# Reshaping a nanobody against a Sebaldella PRD domain-containing protein

One helical glutamate stood out on the target, a PRD domain-containing protein from Sebaldella: the starting nanobody's CDR2 loop gathered around it, offering arginines and a serine. All structures and binding changes here were computed, with candidates judged by a predicted interface score rather than by experiment.

Target: MEQNFLEDVRQHLGLSEADFSKYTENAAEVEKILEENNVIFTYEFKLVFYSHIVSFCQRLEAKEKLNVTNSGFEEEVSKEAYGISSKIITMLSEKYGTEADDLEIILAAIQIQLALEFQNQ

Starting nanobody: QVQLQESGGGLVQAGGSLRLSCAASGSLPFFFAAGWYRQAPGKEREFVAAIRRSGRTNYADSVKGRFTISRDNAKNTVYLQMNSLKPEDTAVYYCAVDLGYEDLFRYWGQGTQVTVSS

Co-folded model of the target and the binder:
């Protein structure tokens, strides 16, 4: 995992190095799943995706759920993107003793969907 | 780095129409959403319209039925068709794009002035 990219994620989220360091292993495990499923992000998409992933881990730690109203986000994702996202969200949720939440799967899948579309151009 | 350039602003009489354009340097299919915001002197910037990658649109109540947002992915351009313009529509109009569903990764254009005279 590139150190440049993680430092940019940390700075974007406004987290201290100490607070961020506990997410670096989670990020590495997520990257492995993305690689196994041939998801390739542009640098900007990588920042968006991993900023979302760290925020999700913070919600898992706090035992909080998103307070996002359903606005048709499922229309933005394919079955393929949903499936890859499901692997990631389930893996992270289980690390924190929580069941995977469908809204979280859909939201993470948005960025995966955009990456898959860019790759096929 | 995403760069946005607005055009099409200007002076128009009430009841008239203008079409704003926003050219993006990155490919629009990368973006979850693109939209228009406006700011009148002494006021906060307010939402006008947005269009998602899927084509789903959303509008501020004050512009519904008068404004139409659209996109042309081949030209990497977002449009705002503004009809039945009113003096209260006078503002600087800004194009924005969001890389994800949250606005944490939002990029802004420089803005274009729209002035509606009575």
């Amino acid at each position: 995992m590139e150190q440049n990219f993680l430092e940019d994620v940390r700075q974007h989220l406004g987290l201290s190095e100490a607070d961020f360091s506990k997410y670096t292993e989670n990020a590495a495990e997520v990257e492995k799943i993305l690689e196994e499923n041939n998801v390739i992000f542009t640098y900007e998409f990588k920042l968006v995706f991993y900023s979302h992933i760290v925020s999700f881990c913070q919600r898992l730690e706090a035992k909080e759920k998103l307070n996002v109203t359903n606005s048709g986000f499922e229309e933005e994702v394919s079955k393929e993107a949903y499936g890859i996202s499901s692997k990631i969200i389930t893996m992270l949720s289980e690390k924190y003793g929580t069941e995977a939440d469908d809204l979280e799967i859909i939201l993470a899948a948005i960025q995966i969907q955009l990456a898959l579309e860019f790759q096929n151009q | 780095q995403v760069q946005l350039q607005e055009s099409g602003g200007g002076l128009v009489q009430a009841g008239g129409s203008l079409r704003l354009s926003c050219a993006a340097s990155g490919s629009l299919p990368f973006f979850f959403a693109a939209g228009w915001y406006r700011q009148a002197p002494g006021k906060e910037r307010e939402f006008v319209a947005a269009i998602r990658r899927s084509g789903r649109t959303n509008y501020a109540d004050s512009v519904k039925g008068r404004f139409t947002i659209s996109r042309d992915n081949a030209k990497n351009t977002v449009y705002l068709q503004m009809n039945s313009l009113k003096p209260e529509d006078t503002a600087v109009y800004y194009c924005a794009v969001d890389l994800g569903y949250e606005d944490l990764f939002r990029y802004w254009g420089q803005g274009t002035q729209v002035t509606v005279s009575s």

Numbering is sequential along each chain, without an antibody scheme. That glutamate was target Glu76. Elsewhere, the nanobody's CDR1 touched target Phe73, Ile110 and Phe118, while CDR3 lay against target His12, Phe45, Val48 and His52. Every swap was made in the nanobody, on the best design so far, called the incumbent.

## Leu99Tyr and Leu104Ile

The first candidate, Leu99Tyr with Leu104Ile in CDR3, was inferior to the start by the score. Leu99 had nestled against target Glu44, Phe45 and Val48, its backbone hydrogen-bonded to target Gln111. Tyrosine lost that bond and only grazed the surface, perhaps being too bulky. Ile104 made firmer contact with target His12.

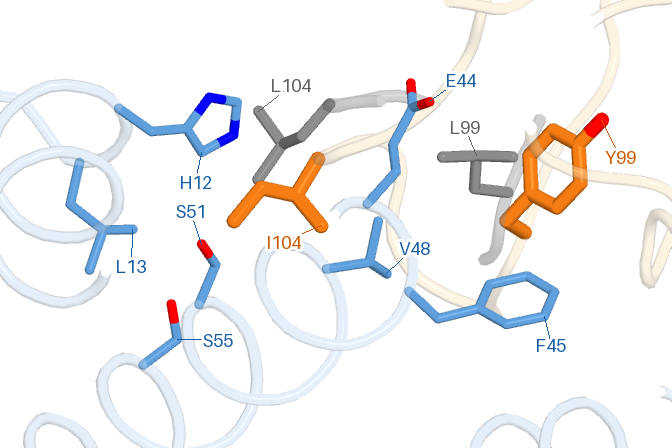
Leu99Tyr and Leu104Ile near target His12, Phe45 and Val48, with old side chains gray, new ones orange and target residues blue. Here and below, any dashes link polar atoms that lie close in one sampled model; a bond that most other predictions lack is treated as absent in the text.

## Phe30Ile and Leu99Phe

Phe30Ile in CDR1, paired with Leu99Phe, was predicted to weaken binding greatly. Residue 30 moved from target Phe118 to Leu114. Phe99 retained target Phe45 and Val48 but lost Glu44 and the bond to Gln111, again suggesting that a ring fitted poorly.

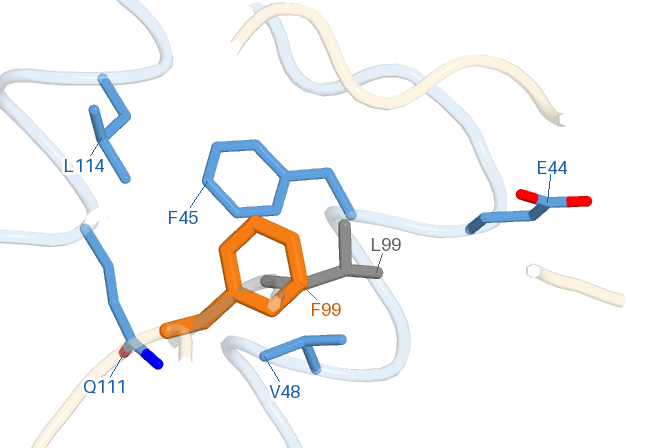
Leu99Phe beside target Glu44, Phe45, Val48 and Gln111.

## Phe31Trp and Ser54Asn

Combining Phe31Trp in CDR1 with Ser54Asn in CDR2 gave a far inferior score. Phe31 had brushed target Leu114, whereas tryptophan found no stable partner. Ser54 had hydrogen-bonded to target Glu76 through both backbone and side chain; asparagine merely rested against it, and binder Phe32 and Arg52 stopped packing there.

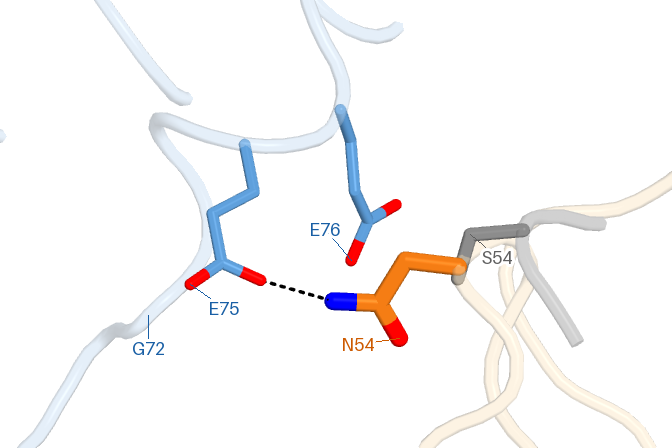
Ser54Asn near target Gly72, Glu75 and Glu76.

## Phe30Ile, Ser54Arg and Leu104Asp

Together, Phe30Ile, Ser54Arg and Leu104Asp were predicted to strengthen binding greatly, and this candidate became the incumbent. Ile30 kept target Phe118 and added Phe45 and Glu117. Arg54 preserved the backbone bond to target Glu76 and formed a salt bridge with Glu117, suiting this acidic region. Asp104 hydrogen-bonded to target His12, which leucine had only skimmed. No single swap could be credited.

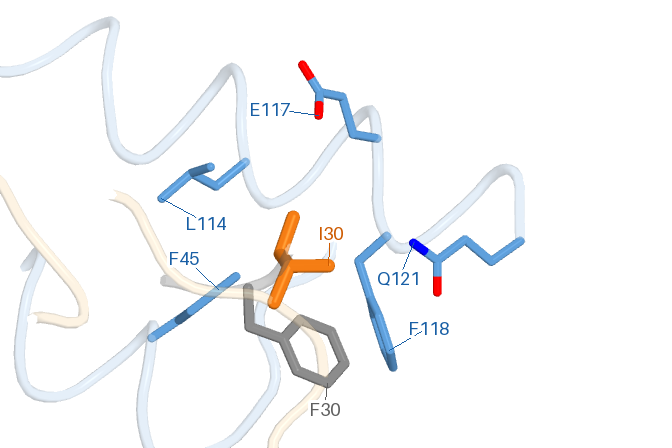
Phe30Ile among target Phe45, Leu114, Glu117 and Phe118.

## Leu99Tyr and Phe105Glu

The CDR3 pair Leu99Tyr and Phe105Glu was far inferior by the score. Phe105 had covered target His12, Leu47, Val48 and Ser51; glutamate abandoned that patch for hydrogen bonds to target His52 and Gln111, probably a poor trade for nonpolar packing. Tyr99 touched target Phe45 instead of Glu44 and Val48. The nanobody shifted, and its Arg52 let go of target Ser71 and Phe73.

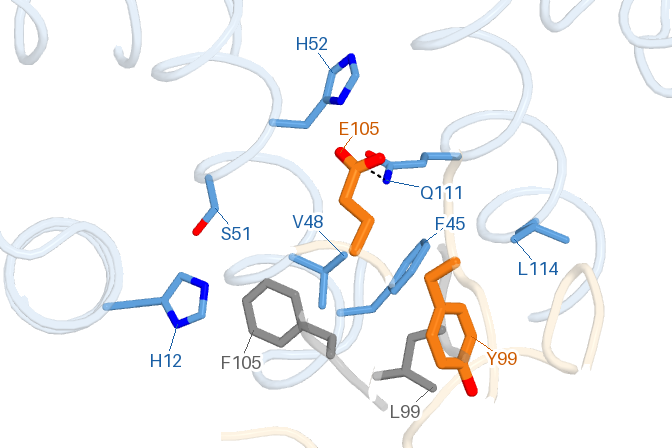
Leu99Tyr and Phe105Glu near target Phe45, Val48, His52 and Gln111.

## Leu28Asp and Ala34Gly

Two CDR1 swaps, Leu28Asp and Ala34Gly, were predicted to strengthen binding and were carried forward. Leu28 had lacked a steady partner, but aspartate accepted a hydrogen bond from target Thr42 and leaned on Phe118. Residue 34 made no lasting contact either way, so Asp28 was the likelier contributor, though it was never tested alone. Binder Arg54 lost its salt bridge to target Glu117.

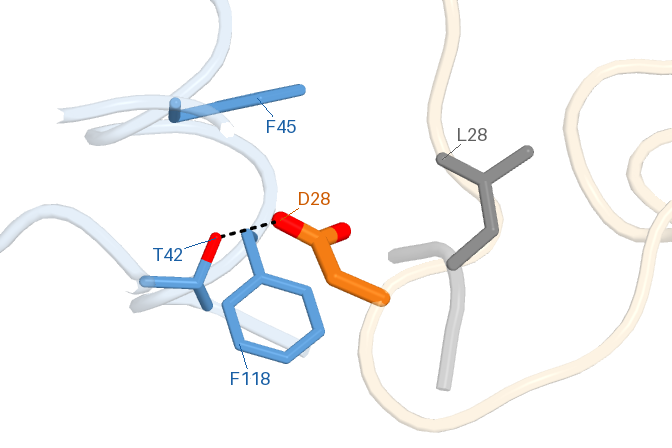
Leu28Asp beside target Thr42, Phe45 and Phe118.

## Arg52Ser and Asp104Ser

With Arg52Ser in CDR2 and Asp104Ser, predicted binding weakened sharply. Arg52 had stretched across target Phe73 and Glu76 and hydrogen-bonded to the backbone of Ser71. Serine, much shorter, held none of these. Ser104 still bonded to target His12, though with less packing, which pointed toward the missing arginine as the larger cost.

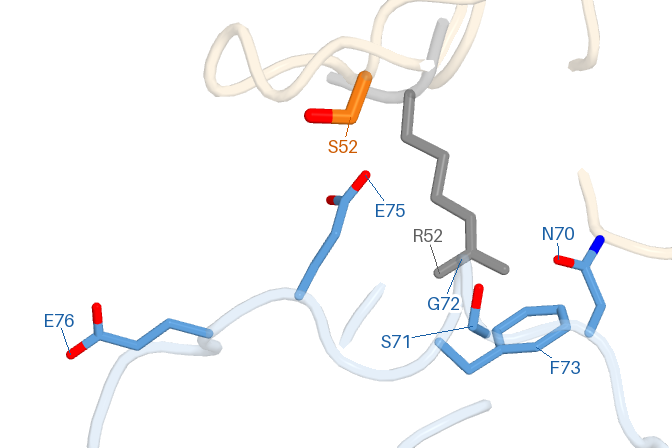
Arg52Ser near target Ser71, Phe73 and Glu76.

## Arg56Leu and Gly100Arg

Arg56Leu in CDR2 and Gly100Arg in CDR3 produced a far inferior candidate by the score. Leucine could not maintain Arg56's salt bridge to target Glu75. Where Gly100 had hardly touched the target, arginine pressed against its Val48 and His52, and binder Tyr101 lost contact with that histidine, possibly through crowding.

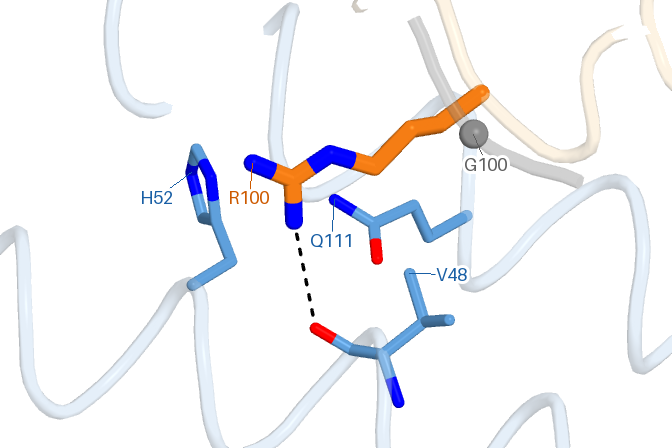
Gly100Arg beside target Val48, His52 and Gln111.

## Asp28Pro, Leu99Ile and Tyr101Gln

A large weakening of binding was predicted for Asp28Pro, Leu99Ile and Tyr101Gln. Pro28 exchanged the hydrogen bond to target Thr42 for packing on Glu44 and Phase-facing Phe45, and Ile99 lost target Glu44 and Gln111. Tyr101 in CDR3 had lain against target His52, Phe73 and Leu107, natural partners for an aromatic ring; glutamine reached only target Val48.

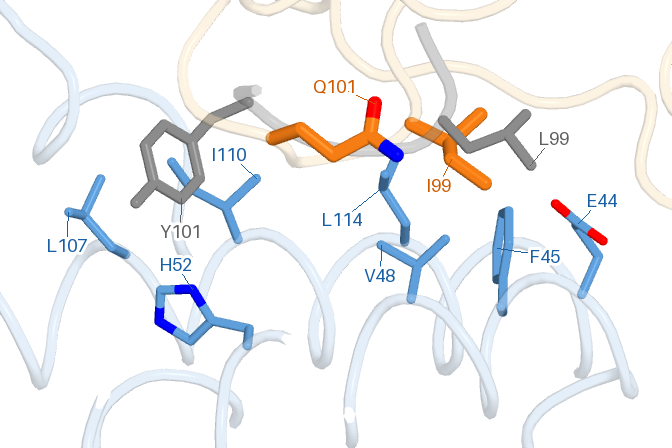
Leu99Ile and Tyr101Gln near target Phe45, Val48, His52 and Leu107.

## Arg52His, Leu99Asp and Phe105His

The candidate carrying Arg52His, Leu99Asp and Phe105His was far inferior by the score. The model could not place it reliably, so its contacts were unreadable. It had shortened the arginine that reached target Ser71 and put more polar groups at both positions packed against target Val48, any of which might have mattered.

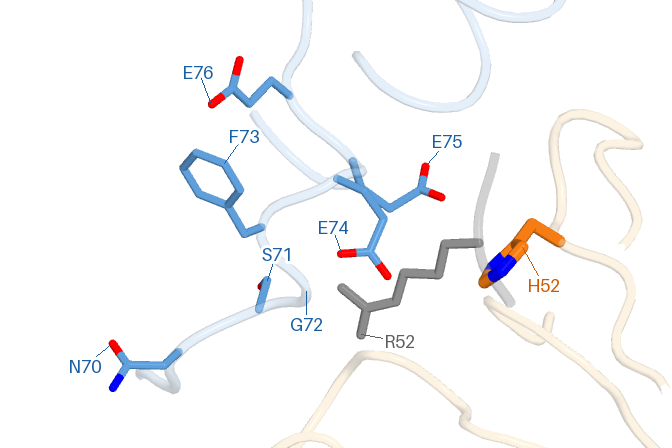
Arg52His near target Ser71, Phe73 and Glu76.

## Ser27Tyr and Leu99Ile

Ser27Tyr in CDR1 with Leu99Ile left predicted binding essentially unchanged, and the incumbent stayed. Tyr27 settled on target Thr42 and Phe118, where serine had only brushed the latter. This time Ile99 reproduced leucine's contacts, including the backbone bond to target Gln111, suggesting that a similar aliphatic side chain could serve.

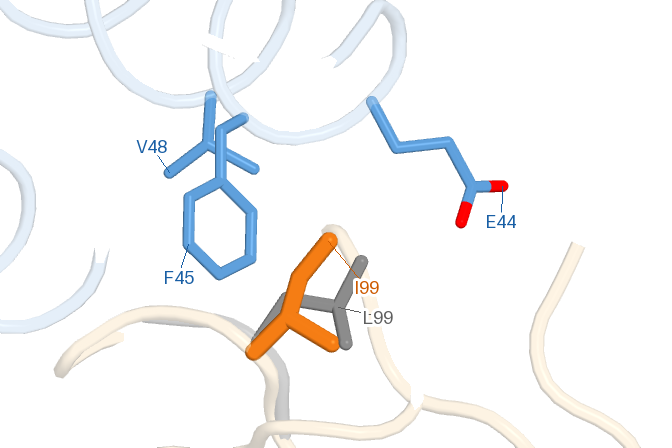
Leu99Ile against target Glu44, Phe45 and Val48.

## Arg53Asp and Tyr107Phe

Arg53Asp in CDR2 plus Tyr107Phe in CDR3 was predicted to weaken binding severely. No trustworthy pose emerged. Arg53 had packed on target Leu114 and paired with Glu117, which aspartate would be expected to repel. Phenylalanine also lacked the hydroxyl that binder Tyr107 had offered to target Glu44.

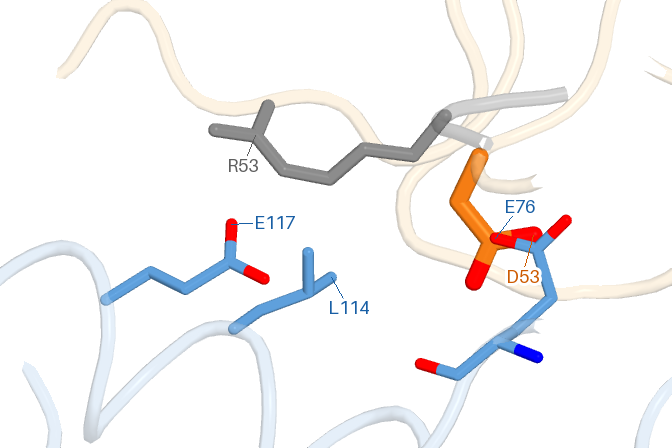
Arg53Asp, laid onto the incumbent's pose, near target Glu76, Leu114 and Glu117.

## Arg54Ala and Asn58Arg

By the score, the CDR2 pair Arg54Ala and Asn58Arg was inferior. Ala54 kept the backbone bond to target Glu76 and also touched Glu75, while residue 58 had no steady target contact before or after. Farther away, binder Ile30, Leu99 and Phe105 lost their contacts with target Phe45, Gln111 and His12, respectively. The swapped residues' own contacts did not explain this.

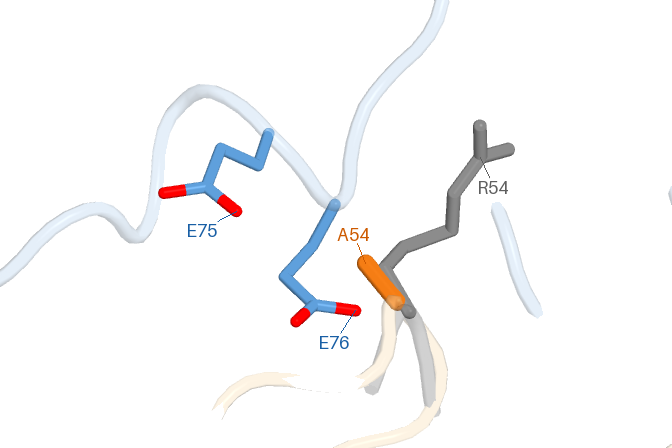
Arg54Ala beside target Glu75 and Glu76.

## Ala33Tyr and Arg54Ala

Ala33Tyr in CDR1 with Arg54Ala was superior by the score and became the incumbent. Ala54 matched arginine's packing and backbone bond at target Glu76, so a long, charged side chain seemed dispensable. Tyr33 just reached target Phe73, where alanine had made no steady contact, but so light a touch hardly accounted for the gain.

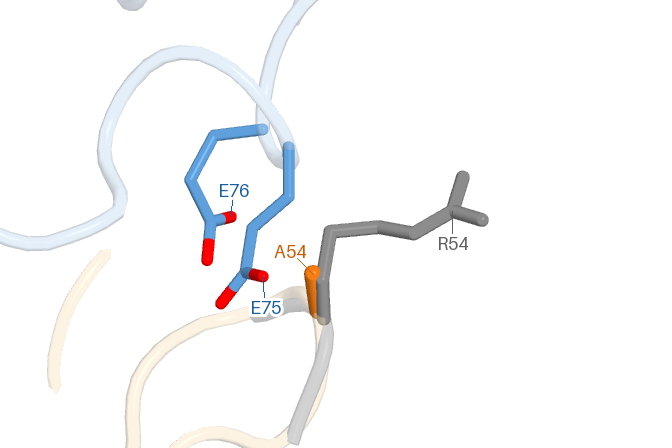
Arg54Ala next to target Glu75 and Glu76.

## Ile30Glu, Arg52Lys and Leu99Phe

Predicted binding weakened greatly with Ile30Glu, Arg52Lys and Leu99Phe. The pose was too uncertain to interpret. Glutamate brought charge to a position that had faced nonpolar target Phe45, Leu114 and Phe118. Lysine kept Arg52's charge but lacked its flat guanidinium group, and residue 99 again carried a ring.

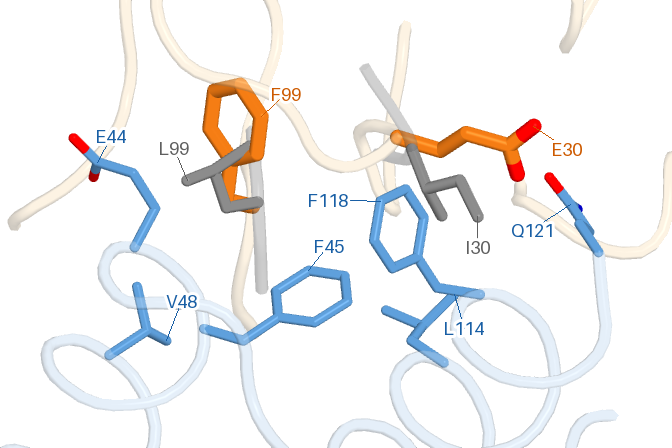
Leu99Phe and Ile30Glu near target Phe45, Val48, Leu114 and Phe118.

## Ala54Pro and Gly100Arg

Ala54Pro with Gly100Arg proved far inferior by the score. Proline packed on target Phe73 and Glu76 but, having no backbone NH, could not donate alanine's hydrogen bond. Binder Phe32 and Arg52 also lost their packing on Glu76. Arg100 again lay against target Val48 and His52, adding contact without rescuing the candidate.

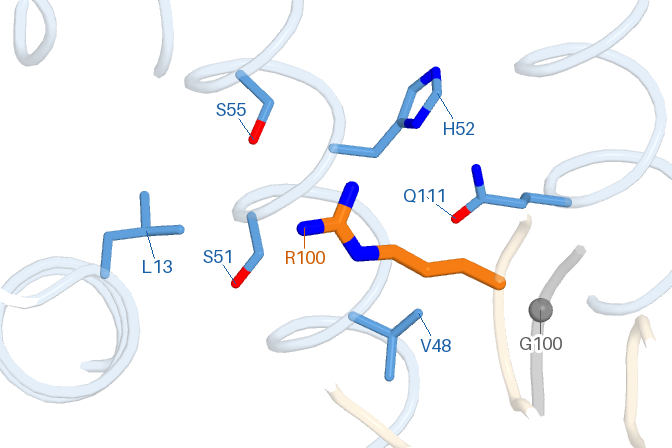
Gly100Arg near target Val48, Ser51, His52 and Gln111.

## Glu102Asn and Asp104Glu

Glu102Asn and Asp104Glu, both in CDR3, scored about level with the incumbent and were not kept. Residue 102 had no stable target partner in either form. The longer Glu104 lost the hydrogen bond to target His12, only grazing it and Ser51, so that bond appeared expendable.

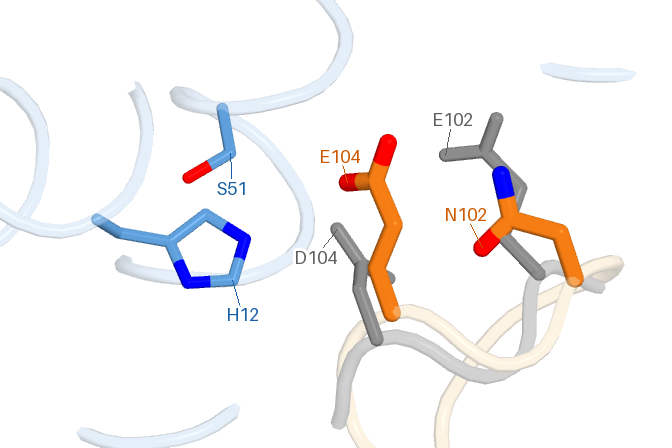
Asp104Glu and Glu102Asn, with target His12 and Ser51.

## Tyr33Ser, Thr57Ala and Glu102Asp

Tyr33Ser, Thr57Ala in CDR2 and Glu102Asp made little difference to predicted binding, leaving the incumbent in place. Ser33 gave up the faint contact with target Phe73, further evidence that the ring added little directly. Residues 57 and 102 remained without steady target contacts.

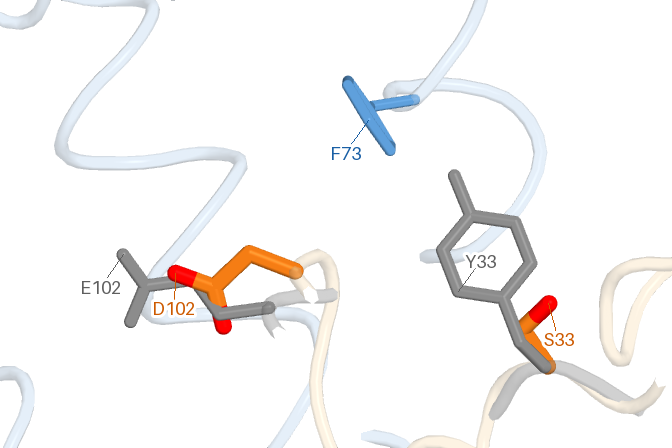
Tyr33Ser and Glu102Asp, with target Phe73.

## Ser27Trp, Gly55Ser and Phe105Tyr

Ser27Trp, Gly55Ser in CDR2 and Phe105Tyr were together predicted to weaken binding greatly. Trp27 packed on target Glu44, and Ser55 lost glycine's glancing contact with target Glu76. Tyr105 kept phenylalanine's packing and added hydrogen bonds to target Ser51 and the Leu47 backbone, although binder Asp104 stopped packing on target His12. These contacts did not explain so large a drop.

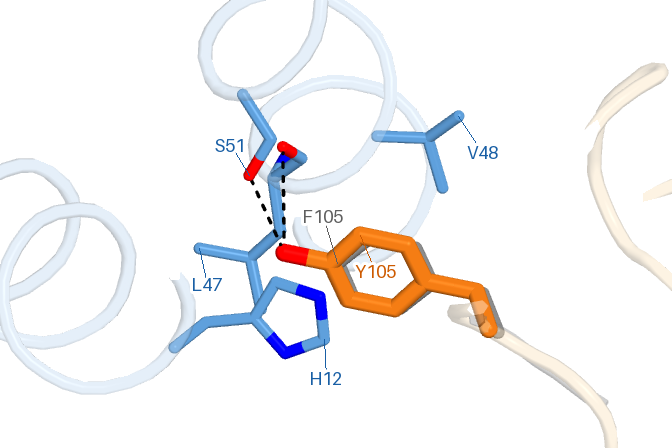
Phe105Tyr against target His12, Leu47, Val48 and Ser51.

## The resulting design

The best design was the candidate made with Ala33Tyr and Arg54Ala. Relative to the start it carried Leu28Asp, Phe30Ile, Ala33Tyr, Ala34Gly, Ser54Ala and Leu104Asp. It was far superior by the score, with a confidently predicted interface.

Final nanobody: QVQLQESGGGLVQAGGSLRLSCAASGSDPIFFYGGWYRQAPGKEREFVAAIRRAGRTNYADSVKGRFTISRDNAKNTVYLQMNSLKPEDTAVYYCAVDLGYEDDFRYWGQGTQVTVSS

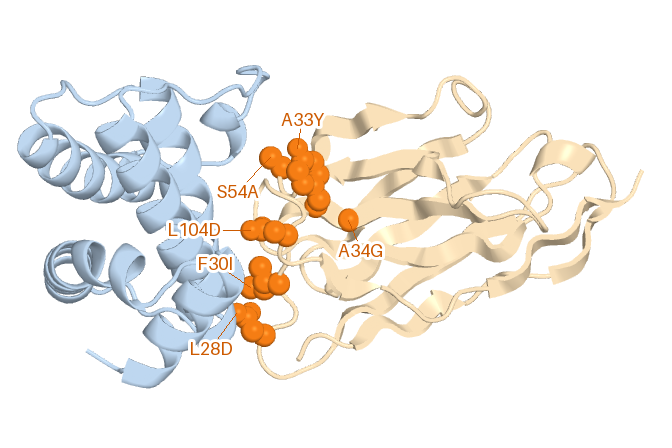
The final complex, with the target pale blue, the nanobody pale orange and side chains that differ from the start as orange spheres.

## What the target wants from a binder

The predictions favored nonpolar side chains of the right size across the target's hydrophobic surface. Binder position 99 suited leucine, or possibly isoleucine, against target Phe45 and Val48. Binder Ile30 covered target Phe45, Leu114 and Phe118. Among the binder's rings, Phe32 met target Phe73 and Ile110, Tyr101 met His52, Phe73 and Leu107, and Phe105 met Leu47 and Val48.

Around the acidic region, they favored binder Arg52 reaching target Ser71, Arg53 paired with Glu117 and Arg56 with Glu75. Binder position 54 could be small, and the favored designs all kept its backbone bond to target Glu76. At the edges, binder Asp28 and Tyr107 hydrogen-bonded to target Thr42 and Glu44, while positions 33, 57, 102 and 104 appeared tolerant.

The predictions argued against rings at binder position 99, arginine at 100, proline at 54, replacing the CDR2 arginines at 52, 53 and 56, and putting charge on the hydrophobic contacts. Because swaps always came in combination, each preference remained an inference.